A single phenylalanine is the only aromatic residue in this site on the GatB/YqeY domain-containing protein from Bacillota. It lies on a mostly helical surface, where a few aliphatic side chains mingle with many charged and polar ones. The binder is a helical miniprotein of 94 residues. All structures and binding effects described here are computational estimates, which only experiment could confirm.

Target sequence: MNLTERLNEDMKQAMKNKDKFRLSVIRMIRSSIKNLEIEQKRTLDDGEVLDILQREVKQRKDSLQEFTKAGRDDLAADVQAEVNIISEYLPEQMTEEEIKAVVQQTIQEVGASSKADMGKVMGALMPKVKGRADGRLVNQIVQQFLQ

Starting binder sequence: MSLREEYAELFREFLRSRPTRRSFREHEAVRALLQEIAAMLAADSLRRFRRRARRAFRRLRRLRREVRDDPEFRAFAIRLRMLFRALGLDRYAR

In the starting model, binder helix 1 lies against the target from R27 to I38, while helix 5 reaches from the target's M28 across to its R60 and the phenylalanine, F67. Each variant is made from, and compared with, the best design so far, called the template.

## Positions 7 and 50

The first variant swaps Y to N at position 7 and R to K at position 50. Next to the template, it is predicted to bind better. In helix 1, the tyrosine rests on target S31 and hydrogen bonds to N35, whereas the smaller asparagine bonds to S31. In helix 4, the arginine only grazes target N35, and the lysine finds no lasting partner. Binder E9 and E13 also gain contacts with target R27 and S24, respectively. Helix 1 may be seated better, but neither swap can be credited alone. Both are carried forward.

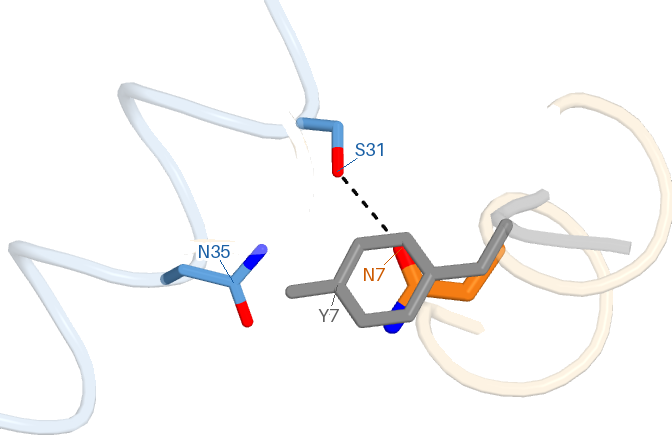
Y to N at position 7 beside target S31 and N35, with the old side chain gray, the new one orange and target residues blue. Throughout, dashed lines are the polar contacts of just the one model drawn; the text follows the consensus of the predictions, so the two can differ.

## Position 74

With R to Y at position 74 in place, predicted binding is weaker than for the template. The helix 5 arginine forms a salt bridge with target E66, which the tyrosine reduces to a hydrogen bond. Binder R64 and R81 take up salt bridges to E66, but the recent contacts of binder E9 and E13 disappear. With gains and losses so mixed, the cause is unclear. The arginine stays.

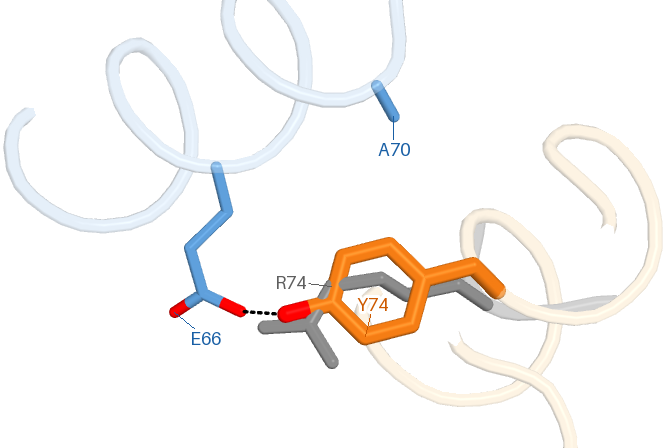
R to Y at position 74, with target E66 and A70.

## Position 82

The swap of M to D at position 82 underperforms the template in the prediction. The methionine, in helix 5, lies against target Q59 and R60; with aspartate, the binder can no longer be placed reliably. An acid might seem a natural partner for R60, but the long, greasy side chain probably serves to cover the hydrocarbon stems of these residues, which a short, charged one cannot do. The template is retained.

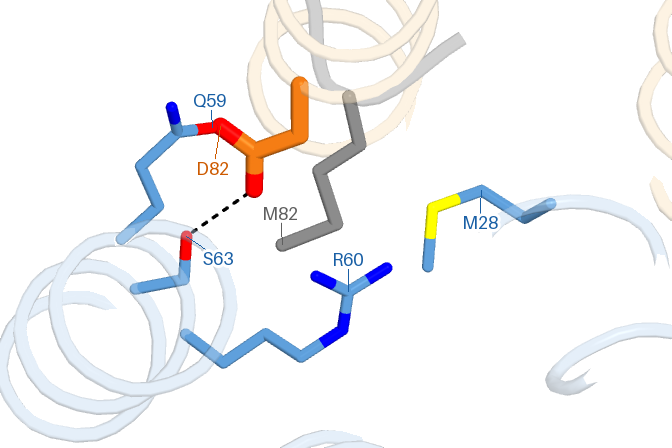
M to D at position 82, with target M28, Q59, R60 and S63.

## Position 87

With L to N at position 87, the modelled hold on the target loosens. This helix 5 leucine hydrogen bonds to target N35 through its backbone, and the asparagine variant has no dependable binding mode. Asparagine could offer the same backbone, so that bond does not explain the result. The leucine's nonpolar bulk may help seat the helix, and it is kept.

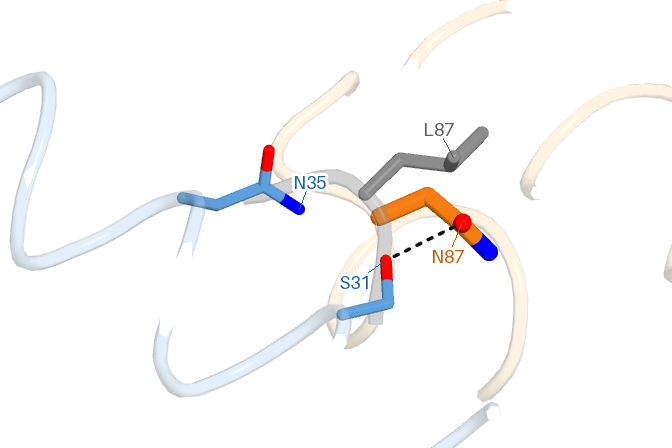
L to N at position 87, with target S31 and N35.

## Position 7

Next to the template, the variant with N to S at position 7 is expected to bind worse. The asparagine's hydrogen bond to target S31 is lost, and serine, plausibly too short, makes no steady contact. Binder E6 picks up S31 and the backbone of binder A86 bonds to target S32, but binder E9, E13 and R85 each lose an interaction. The asparagine remains.

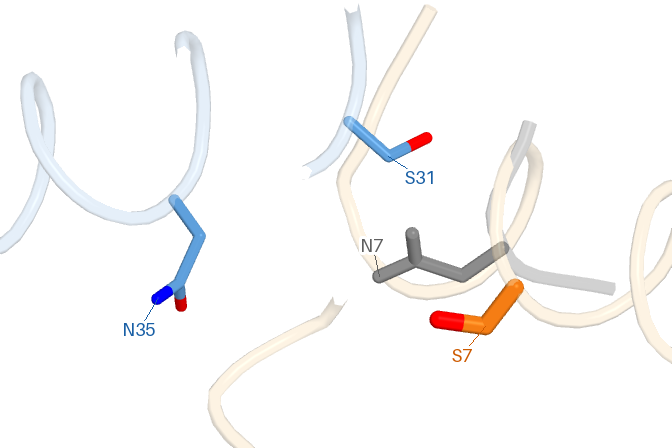
N to S at position 7, with target S31 and N35.

## Position 86

With A to S at position 86 in place, computed binding is stronger than for the template. The helix 5 alanine touches target M28 and makes backbone hydrogen bonds with S31 and N35. Serine keeps the M28 contact, trades those bonds for backbone bonds with S32 and R55, and adds hydrogen bonds to E56 and Q59. Binder L87 settles onto target S31, although binder E9, E13 and R85 give up contacts. A hydroxyl seems to suit this spot, adding polar bonding for very little bulk. This variant becomes the template.

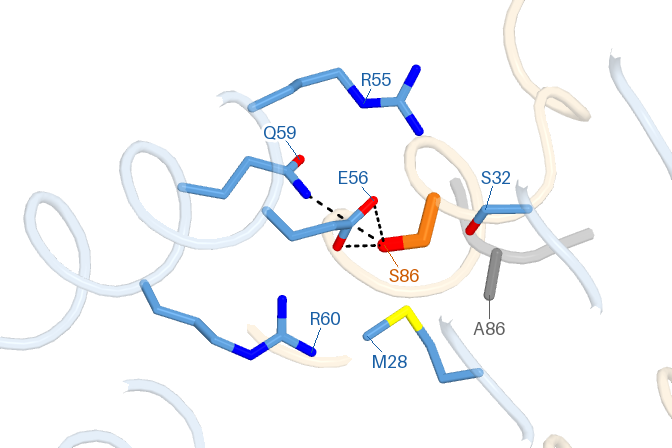
A to S at position 86, with target M28, S32, R55, E56, Q59 and R60.

## Positions 7, 85 and 87

This variant combines N to R at position 7, R to D at position 85 and L to P at position 87. It is predicted to fall far short of the template. Beforehand, binder N7 brushes target S31 and N35, binder R85 leans on target Q59, and binder L87 contacts target S31 and N35. Afterwards, no credible complex emerges. Proline, which disrupts helices, is a likely culprit, though the charge changes may contribute. All three swaps are discarded.

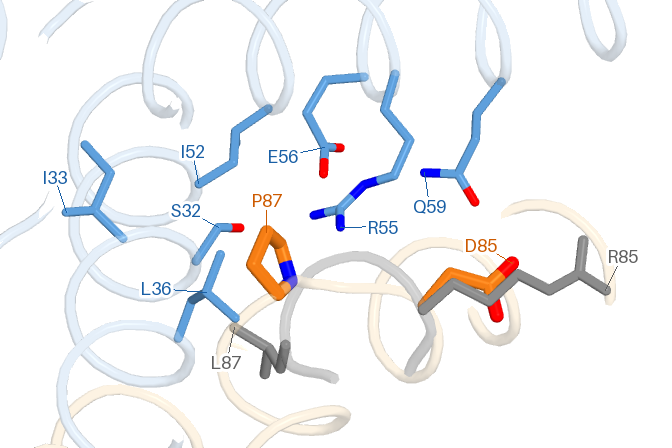
L to P at position 87 and R to D at position 85, laid onto the template's pose, with target S32, I33, L36, I52, R55, E56 and Q59.

## Positions 1, 75 and 85

With M to D at position 1, A to F at position 75 and R to H at position 85, the predicted hold loosens. The terminal methionine's faint contacts with target R27 and K34 vanish. In helix 5, the phenylalanine keeps the alanine's contact with target F67 and also reaches target L75, while the histidine only skims target R55 and Q59, where arginine packs against Q59. Any benefit from the added ring may be outweighed by the other swaps. None is kept.

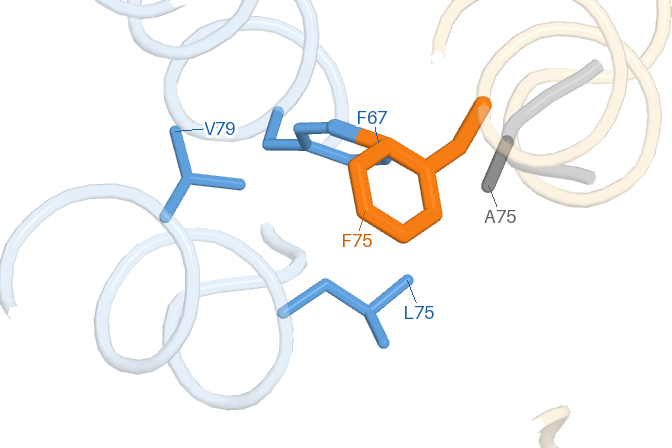
A to F at position 75, with target F67, L75 and V79.

## Positions 6, 10 and 87

Next to the template, the variant with E to R at position 6, L to M at position 10 and L to A at position 87 is predicted to bind far worse. In helix 1, E6 forms salt bridges with target R30 and K34, and L10 lies on target R27 and M28; binder L87 rests on target S31. The variant's placement is uncertain. An arginine facing two positive residues should be repelled, and alanine removes bulk at 87, but these effects cannot be separated. The template stands.

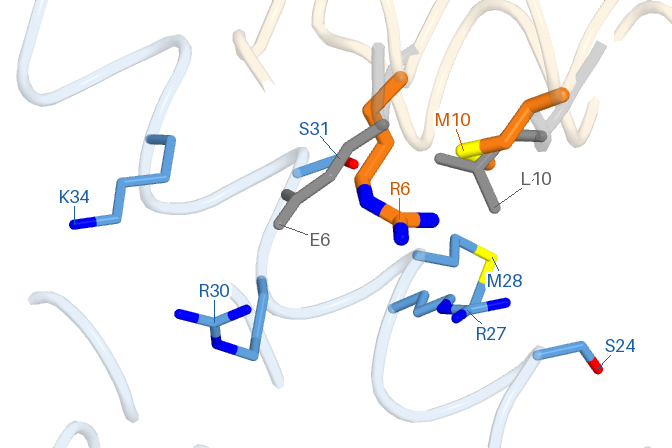
E to R at position 6 and L to M at position 10, with target S24, R27, M28, R30, S31 and K34.

## Position 7 again

With N to Y at position 7 in place, modelled binding is about the same as for the template. The asparagine has only glancing contact with target S31 and N35, while the restored tyrosine packs against the first and hydrogen bonds to the second. Binder K50 and R85 gain hydrogen bonds, but binder L87 leaves target S31. The position apparently accepts either polar side chain, and asparagine is retained.

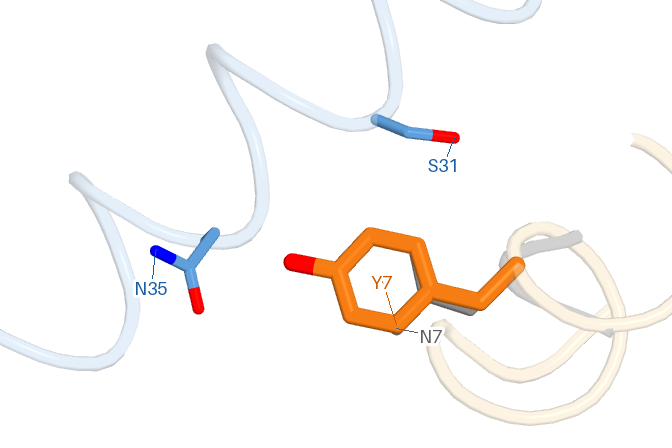
N to Y at position 7, with target S31 and N35.

## Positions 72, 74 and 91

The set of E to A at position 72, R to M at position 74 and R to I at position 91 outperforms the template in the prediction. Binder E72 loses a marginal contact with target R72, and in helix 6 the salt bridge from binder R91 to target E39 goes. Position 74 gives up its salt bridge to target E66, and the methionine lies against target F67 and A70 instead. Covering this nonpolar patch may be worth more than exposed ion pairs, though no swap is tested alone. All three enter the template.

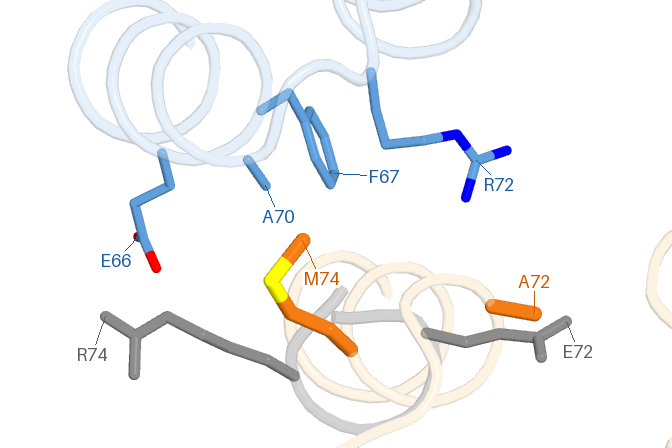
R to M at position 74 and E to A at position 72, with target E66, F67, A70 and R72.

## Positions 75, 79 and 87

With A to H at position 75, R to Q at position 79 and L to A at position 87, the computed hold loosens greatly. In the template, binder A75 and R79 both touch target F67, and the arginine pairs with target E82 despite the like charge of target R60 nearby. The variant yields no trustworthy arrangement. Losing that salt bridge, placing a polar ring by F67 or stripping the leucine from target S31 could each be responsible. The swaps are dropped.

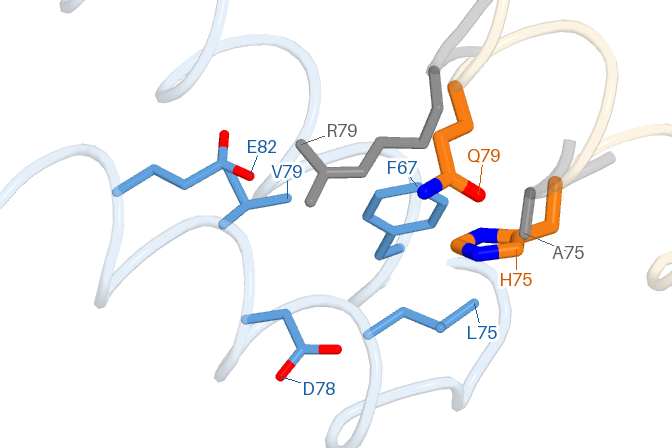
R to Q at position 79 and A to H at position 75, laid onto the template's pose, with target F67, L75, D78, V79 and E82.

## Position 50

Next to the template, the variant with K to R at position 50 is expected to bind equally well. The lysine now forms a salt bridge with target E39, whereas the arginine holds no steady contact. Binder R79 gains contact with target V79, and binder M74 slips off target A70. The salt bridge seems to add little, but the lysine stays.

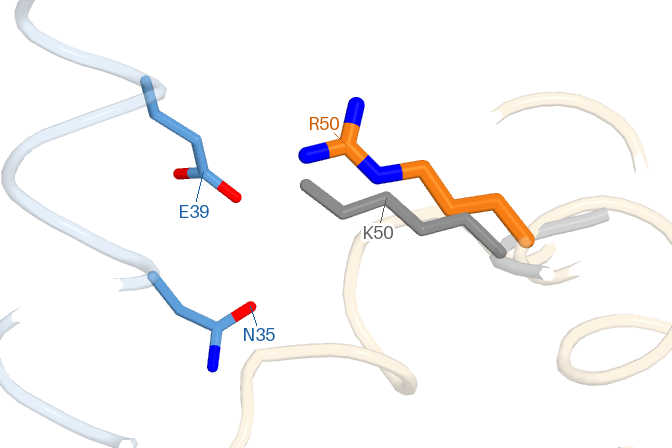
K to R at position 50, with target N35 and E39.

## Positions 78 and 82

With I to R at position 78 and M to F at position 82 in place, predicted binding is far weaker than for the template. Binder I78 covers target E66 and F67, and binder M82 packs against target Q59 and R60, with a backbone hydrogen bond to Q59. The variant cannot be positioned with confidence. A charge may be unwelcome on F67, and a rigid ring may not fit where flexible methionine does. Neither swap is adopted.

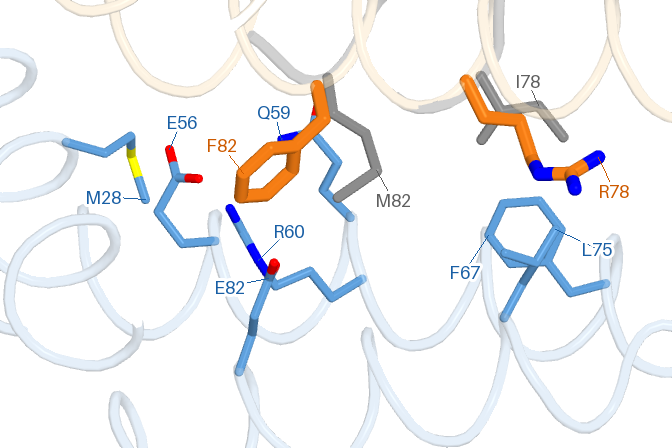
M to F at position 82 and I to R at position 78, laid onto the template's pose, with target M28, E56, Q59, R60, F67, L75 and E82.

## Positions 74 and 94

The pairing of M to I at position 74 with R to L at position 94 is computed to trail the template by a wide margin. The shorter, branched isoleucine loses methionine's contacts with target F67 and A70, and the leucine ends the terminal arginine's salt bridge to target E39. Binder R64 and R81 also release target E66, though helix 1 makes some new contacts. Reach may matter as much as greasiness at 74, but the swaps share the result. The template is unchanged.

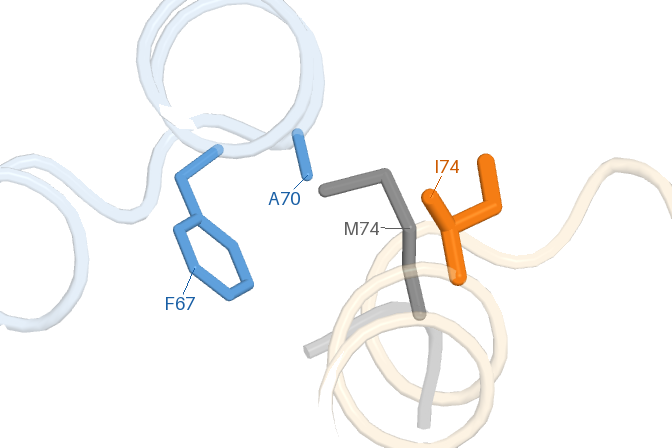
M to I at position 74, with target F67 and A70.

## Position 10

With L to H at position 10, the predicted hold tightens. Histidine preserves the leucine's packing on target R27 and M28, extends it to S31 and hydrogen bonds to that serine. Binder E6 also bonds to target S31, binder E13 pairs with target R27, and binder L87 reaches target M28. A ring that can both pack and hydrogen bond appears well matched to this partly polar surface. The histidine is carried forward.

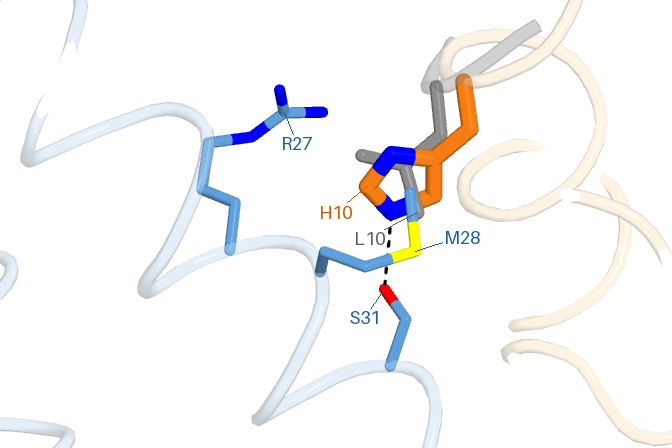
L to H at position 10, with target R27, M28 and S31.

## Position 50 again

Next to the new template, the variant with K to R at position 50 is again predicted to bind equally well. The lysine's salt bridge to target E39 gives way to a hydrogen bond from arginine to target N35. Binder R79 comes close to the like charge of target R60, and binder R85 leaves target Q59. Either basic residue seems to serve, and lysine is kept.

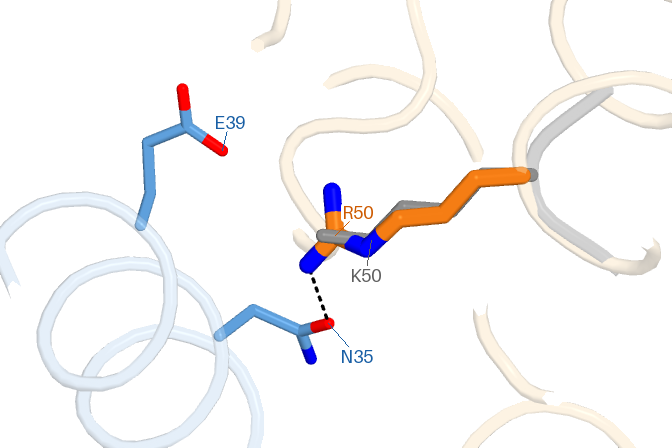
K to R at position 50, with target N35 and E39.

## The resulting design

The best design overall is the variant that introduces H10. It also carries N7, K50, A72, M74, S86 and I91, and it is predicted to bind far better than the start, with a confidently modelled interface.

Final binder sequence: MSLREENAEHFREFLRSRPTRRSFREHEAVRALLQEIAAMLAADSLRRFKRRARRAFRRLRRLRREVRDDPAFMAFAIRLRMLFRSLGLDIYAR

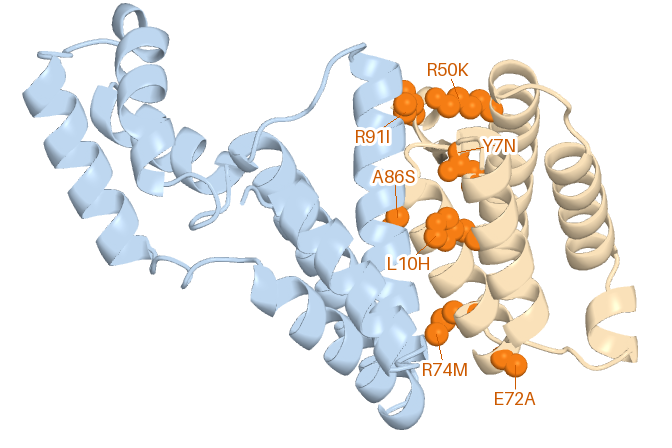
The whole final complex, with the target pale blue, the binder pale orange and side chains that differ from the start as orange spheres.

## What the target asks of a binder

The predictions favor an interface carried by helices 1 and 5. In helix 1, binder L3 packs by target I38, an acid at 6 faces target K34, and position 7 takes asparagine or tyrosine in preference to serine. Two swaps improve predicted binding on their own, histidine at 10 and serine at 86, and both add hydrogen bonds while keeping contact with target M28.

Along helix 5, the models favor methionine at 82 against target Q59 and R60, and leucine at 87 against target M28 and S31. Evidence from combined swaps also supports methionine at 74 by target A70, isoleucine at 78 on target F67, and arginine at 79 paired with target E82. Binder R64 and R81 supply positive charge to target E66, while position 50 accepts lysine or arginine.

The clearest things to avoid are aspartate at 82, tyrosine at 74 and the loss of leucine at 87, since every variant lacking that leucine loses a reliable predicted pose. Arginine at 6 or 78, phenylalanine at 82 and isoleucine at 74 are also suspect, although each appears only alongside other swaps.